A minibinder for the flagellar protein FliJ

The target is FliJ from Verrucomicrobiota, a component of the flagellar export machinery; the sequence may represent only one domain.

Target sequence: MQSILRLREAAQEKALEQYGLSVRQRKAAEEHLRLKEAKIVEIEGAIRDTRSFLFDPQTQMAYSYGLIGAQADSDLAQAQVLQAKQEEQKAFNAFLEKKKEVDVFEKLRKRQVAEHFQESIKSEQKEAEDTFNARRK

Starting binder, 72 residues in three helices: MKASLKLLIELAENAREQYLETGDEKYRENLAEFVEEVIELAAEVRNSDNPEEKELYKKALEVIKAAEKVLN

Predicted complex (target, then binder):
Amino acid sequence: MQSILRLREAAQEKALEQYGLSVRQRKAAEEHLRLKEAKIVEIEGAIRDTRSFLFDPQTQMAYSYGLIGAQADSDLAQAQVLQAKQEEQKAFNAFLEKKKEVDVFEKLRKRQVAEHFQESIKSEQKEAEDTFNARRK
Amino acid sequence: MKASLKLLIELAENAREQYLETGDEKYRENLAEFVEEVIELAAEVRNSDNPEEKELYKKALEVIKAAEKVLN
Repeated sequence: MQSILRLREAAQEKALEQYGLSVRQRKAAEEHLRLKEAKIVEIEGAIRDTRSFLFDPQTQMAYSYGLIGAQADSDLAQAQVLQAKQEEQKAFNAFLEKKKEVDVFEKLRKRQVAEHFQESIKSEQKEAEDTFNARRK
Repeated sequence: MKASLKLLIELAENAREQYLETGDEKYRENLAEFVEEVIELAAEVRNSDNPEEKELYKKALEVIKAAEKVLN
């Protein structure tokens, strides 16, 4: 029983680490998308500024090709974000499955530890408040 | 144990951020699950003399307090 529990706890820890990696990968994909979206805004601004000042067909055509490329990059980045979100959800579900296997025997103890910790923190905060108020008086 | 607490703090913060951004109840449920684990691990390092573990303990308390405002 205890050796089986230790194996399941190790699997849970590994699944938690894999989930953490997937969160970081999703955030990295979201930042990559923001950079691609910023490039679109930059090019649109350049197009607007050039039209407002002087017309130059070759410059406008170059910006138009650049905008098409930037939009394609943004579309790919959006797809990468969606894929990373799906992988994040899969990794979280895998973690929850391993956690359920551990929690069968640990849930009451974990709840009791959490309740005692919260009570201890509450008492420390109250003592600090009482000490502070006494000093003000 | 220290690495696991740091990771769980990060994941609780992520769940809270996602809940506040989306209103999706699955992130509130995720937050509750990760805070439960943060509490357990924070209790283990509460009296540590290690400066890194002291800093993690402080961060854990901040995360727990922020989560209580969302969960309660």

The site is helical. Target L16, Y19, F92 and F95 offer a hydrophobic surface bordered by basic R24, R26, K27 and K99, and another patch surrounds target F117. All structures are computer models, and all effects on binding are predicted from them rather than measured.

Each mutant is made from the baseline, the best design so far. Replacements always refer to the binder.

1. K26Q/N30A/V38I alters helix 2, where binder K26 hydrogen-bonds to target Q89, N30 rests against target F92, and V38 makes no lasting contact. The mutant is predicted to be a stronger binder than the starting design. In a shifted pose, Q26 meets target F92 and L96, A30 retains F92, and binder N14 gains hydrogen bonds to target Y19 and E88. The smaller alanine may let the helices settle together, although no replacement is tested alone. All three enter the baseline.

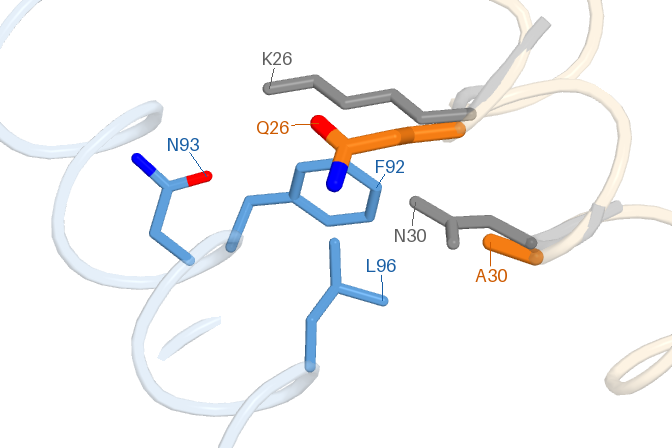
K26Q/N30A near target F92, N93 and L96, with old side chains gray, new ones orange and target residues blue. Only one of the repeated predictions is pictured each time, with dashes for its possible hydrogen bonds; the text follows the consensus of the predictions, so the two can differ.

2. L7Q/A30G/F34M changes nonpolar contacts: L7 with target L16 and E17, A30 with target F92, and F34 with target L16, Y19 and F95. Predicted binding deteriorates. Q7 keeps only L16, G30 merely grazes the target, and M34 loses L16. Thinner hydrophobic packing is the likely cause.

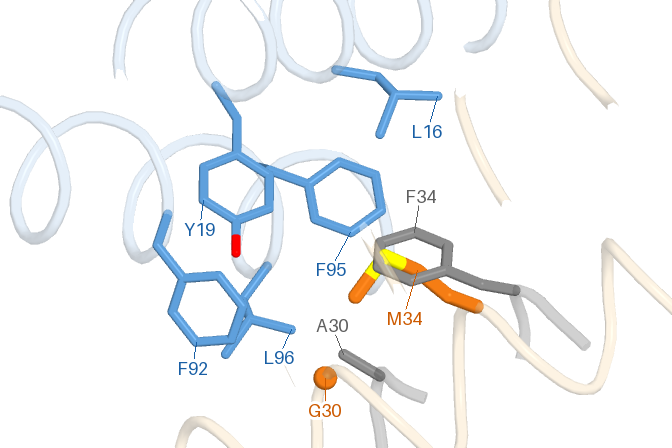
F34M/A30G with target L16, Y19, F92, F95 and L96.

3. L7H/E10P/A30G replaces the same leucine and alanine, along with E10, which forms a salt bridge with target R24. Modelled engagement wanes sharply. The pose moves, and neither H7 nor P10 holds a contact. Lost packing, lost charge pairing and a proline within helix 1 may all contribute.

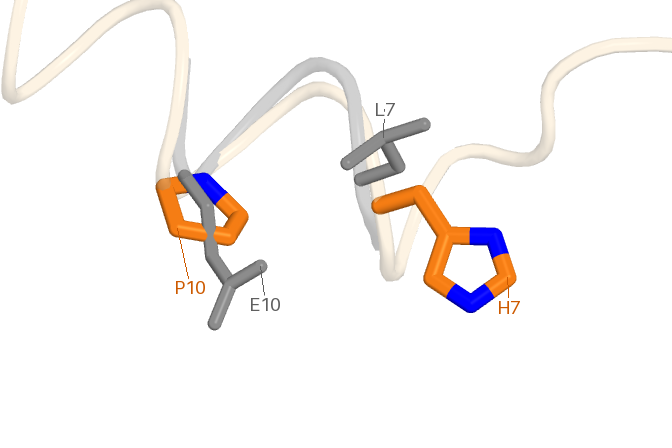
L7H/E10P, with no target residue near enough to draw.

4. Q18P replaces a glutamine that only brushes target R26 and E88. Relative to the baseline, it is predicted to strongly disfavor complex formation. P18 has no steady partner, and the shifted binder loses its N14 hydrogen bond to target Y19 and its E17 salt bridge to target K27. Proline, lacking a backbone amide hydrogen, probably disturbs helix 1.

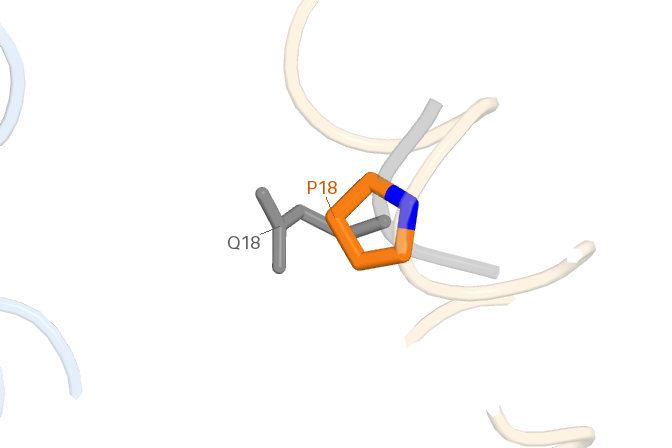
Q18P, with no target residue close enough to show.

5. A30W puts an indole in place of the methyl group lying against target F92. For predicted binding, this is very harmful. W30 reaches target Y19, E88, Q89 and F92, but the pose changes and binder N14 loses its bonds to Y19 and E88. The ring seems to gain its contacts by displacing the surrounding interface.

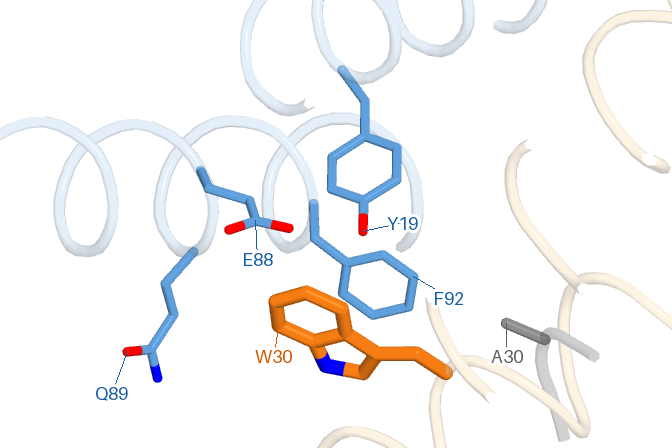
A30W among target Y19, E88, Q89 and F92.

6. N14Q lengthens an amide side chain that hydrogen-bonds to target Y19, R26 and E88 and touches V23. Carrying it, the binder is expected to attach much less firmly. Q14 keeps only V23 and R26, and the salt bridge to target K27 disappears. An extra methylene probably puts the amide out of register with its partners.

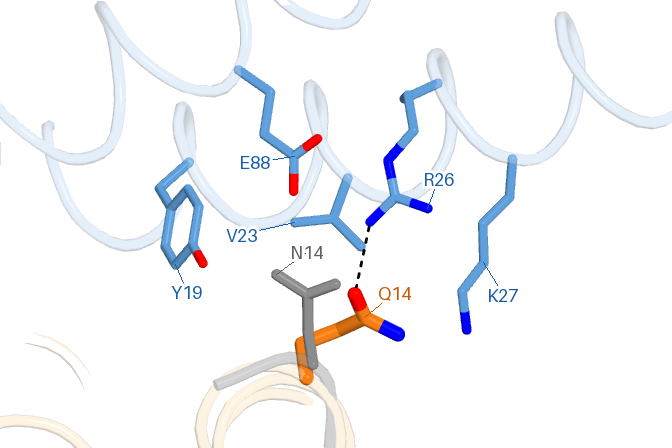
N14Q with target Y19, V23, R26, K27 and E88.

7. L7Y/Y27L/A30V changes the leucine on target L16 and E17 and two residues on target F92. The mutant is computed to be a far weaker binder. Y7 leaves L16 for target G20 and R24 and bonds to the backbone of target E17 and L21. L27 and V30 retain F92, with V30 adding target F95 and L96. Extra bulk at binder positions 7 and 30 may force the accompanying shift in pose.

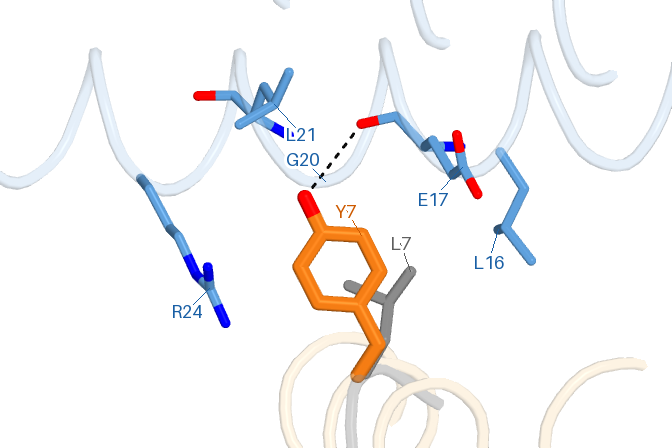
L7Y with target L16, E17, G20, L21 and R24.

8. L11R replaces a leucine nestled against target L16, Y19 and G20. Predicted binding deteriorates severely. No reliable binding arrangement emerges, so new contacts cannot be assigned. Burying a long, charged side chain on this nonpolar surface is presumably too costly.

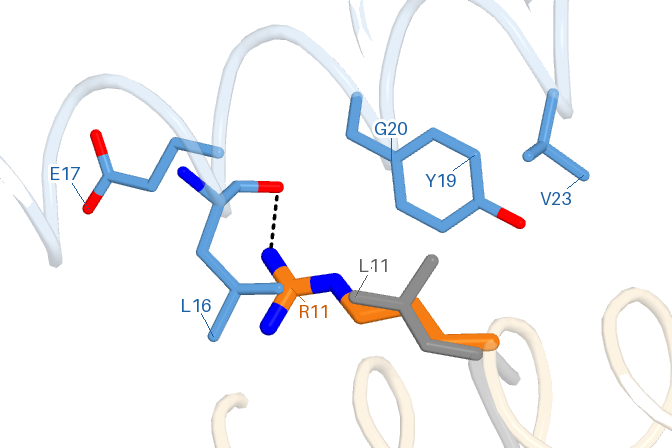
L11R with target L16, E17, Y19, G20 and V23.

9. L7Q/E10K/E17F changes the leucine beside target L16 and the glutamates paired with target R24 and K27. Computed engagement falls steeply, and the binder cannot be placed with confidence. Plausibly, both salt bridges vanish while K10 brings positive charge toward a basic surface.

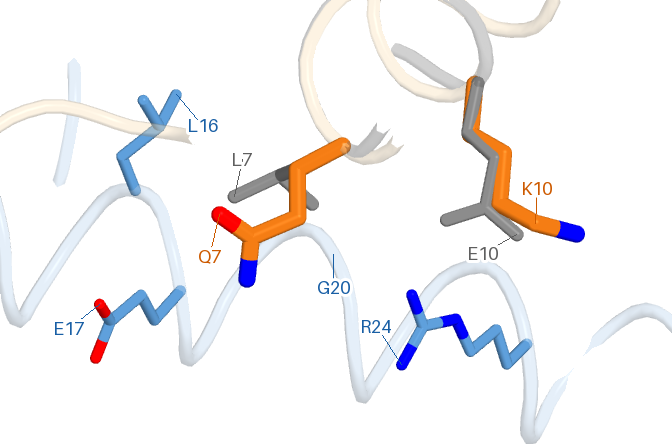
L7Q/E10K overlaid on the baseline pose, with target L16, E17, G20 and R24.

10. M1E/L7A/N14F alters the noncontacting first residue, the leucine on target L16 and E17, and the asparagine bonded to target Y19, R26 and E88. In the model, it heavily disfavors complex formation. E1 stays free, A7 keeps L16, and F14 lies against target E88, Q89 and F92. The repositioned binder loses its salt bridges to target R24 and K27, which the new packing apparently cannot offset.

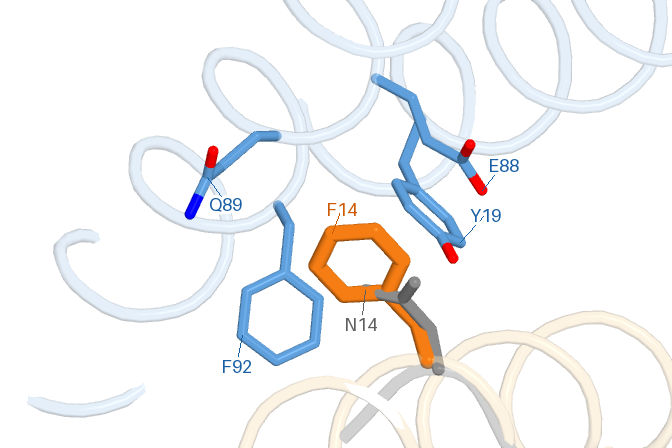
N14F with target Y19, E88, Q89 and F92.

11. L7F/E17K/A30F replaces residues touching target L16 and E17, K27, and F92, respectively. The predicted effect is very harmful. F7 meets target G20, K17 has no stable partner, and F30 sits against target L96, K99 and K100. Larger rings and a reversed charge probably combine to push the binder out of its former alignment.

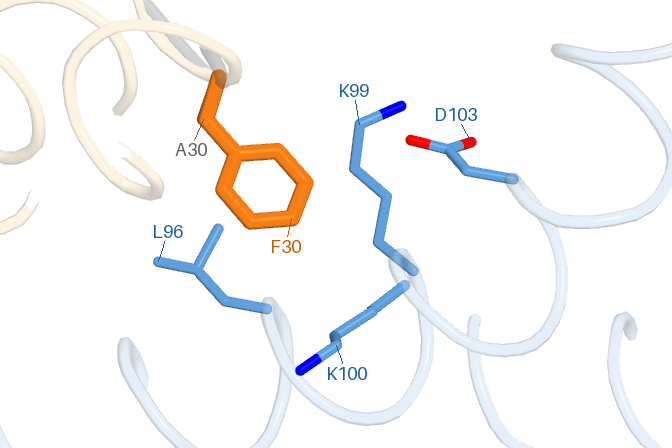
A30F with target L96, K99, K100 and D103.

12. A3K/N14Y/F34W changes an alanine skimming target E13 and L16, the asparagine bonded to target Y19, R26 and E88, and the phenylalanine on target L16, Y19 and F95. The binder is expected to attach far less firmly. K3 is unengaged, Y14 bonds to R26 and E88 but not Y19, and W34 adds target F92. These plentiful contacts do not readily explain the result, though the shifted pose suggests crowding.

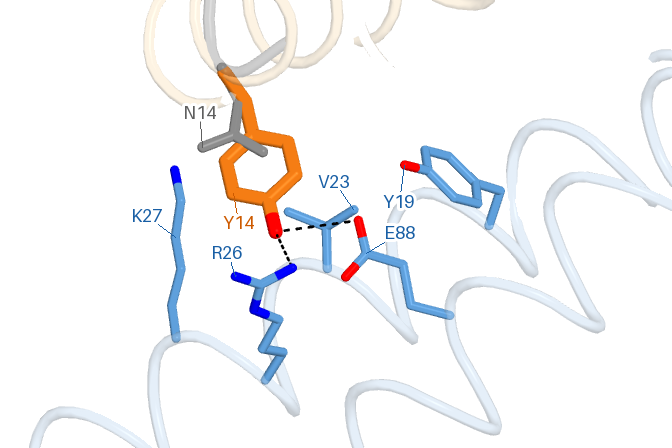
N14Y with target Y19, V23, R26, K27 and E88.

13. Y27N exchanges a ring resting on target F92 for a small amide. The mutant is predicted to be about as effective a binder as the baseline. N27 still touches F92, suggesting that the ring is dispensable in this pose. The baseline keeps Y27.

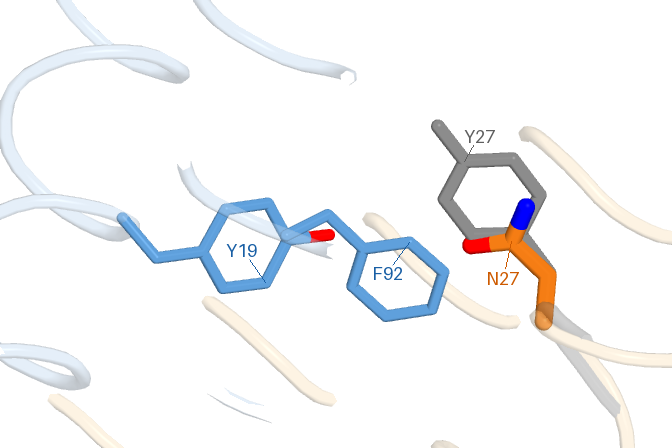
Y27N with target Y19 and F92.

14. K2V/E10V/E33M replaces a lysine grazing target E13 and the glutamates paired with target R24 and K99. Binding is predicted to deteriorate. V2 has no steady contact, V10 just brushes target V23, and M33 lies along target F95 and K99. The nonpolar contacts seem a poor exchange for the salt bridges.

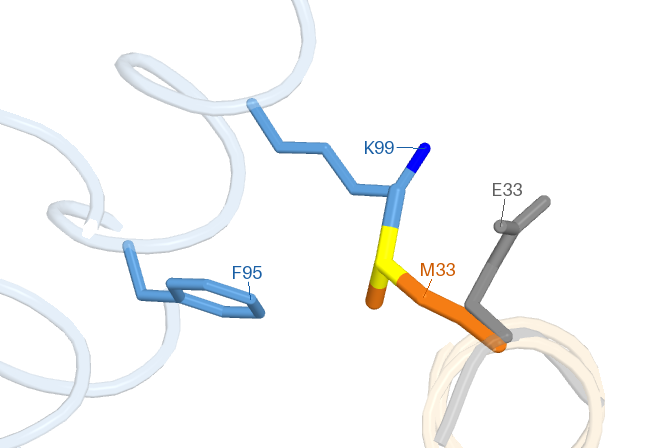
E33M with target F95 and K99.

15. Q18E puts a negative charge where glutamine lightly touches target R26 and E88. Modelled engagement intensifies. E18 forms a salt bridge with R26, and in the adjusted pose binder Y27 also bonds to that arginine, while binder L8 reaches target L16. Binder N14 gives up target Y19, V23 and R26 and bonds to K27. Charge complementarity at nearly unchanged size probably explains the gain, and Q18E joins the baseline.

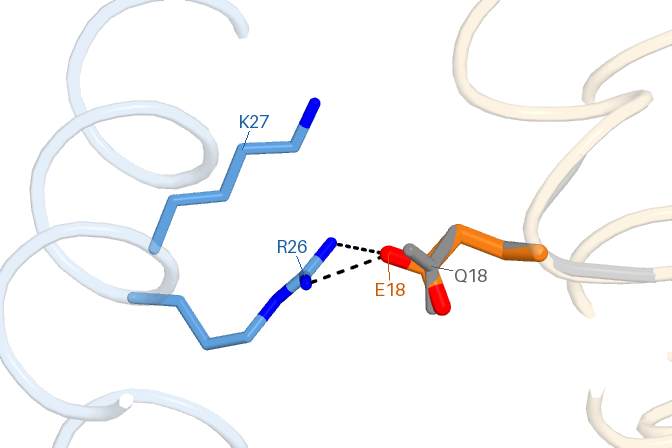
Q18E with target R26 and K27.

16. E37F/R46Q/Y57L alters helices 2 and 3. E37 bonds to target Q12 and pairs with K99 and K110, close to acidic D103; R46 engages target F117, S120 and E124; Y57 rests on F117. The mutant is predicted to strongly disfavor complex formation. F37 lies against target Q12, F95 and K99, while Q46 and L57 touch only F117. Lost salt bridges and hydrogen bonds likely outweigh any relief of repulsion from D103.

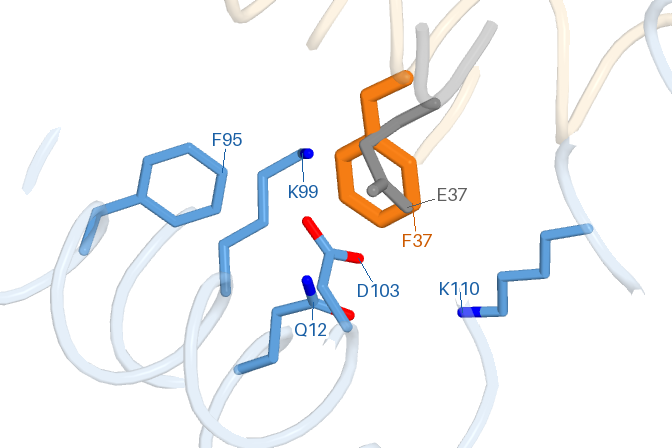
E37F with target Q12, F95, K99, D103 and K110.

The best design carries K26Q/N30A/V38I and Q18E. It has a confidently modelled interface and is predicted to bind far better than the starting design.

Final binder: MKASLKLLIELAENAREEYLETGDEQYREALAEFVEEIIELAAEVRNSDNPEEKELYKKALEVIKAAEKVLN

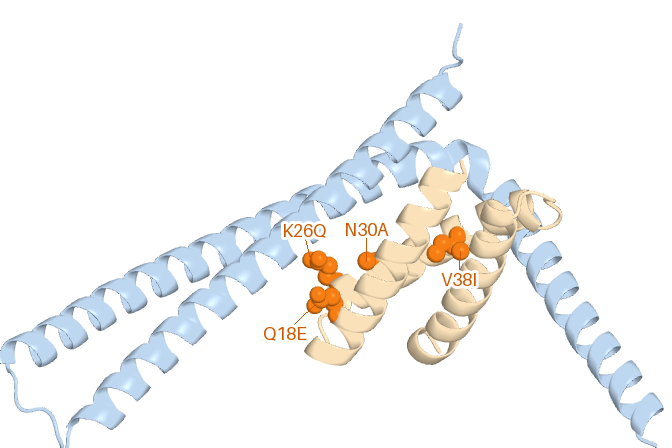
The final complex, with the target pale blue, the binder pale orange and the replaced side chains as orange spheres.

The predictions favor a closely fitted nonpolar center: binder L7, L11 and F34 over the surface around target L16 and Y19, and a small A30 against target F92. Binder I39, A43, Y57 and L61 cover target F117, although their individual contributions are untested.

Around this center they favor complementary charges, with binder E10 and E18 facing target R24 and R26, binder E33 and E37 facing target K99, and binder R46 facing target E124. Of these, only E18 is supported by a single replacement. At binder position 14, asparagine fares better than any larger residue tried, though its partners vary with the pose. The predictions argue against proline within helix 1, arginine at position 11, added bulk at 14 or 30, and trading salt bridges for nonpolar contact.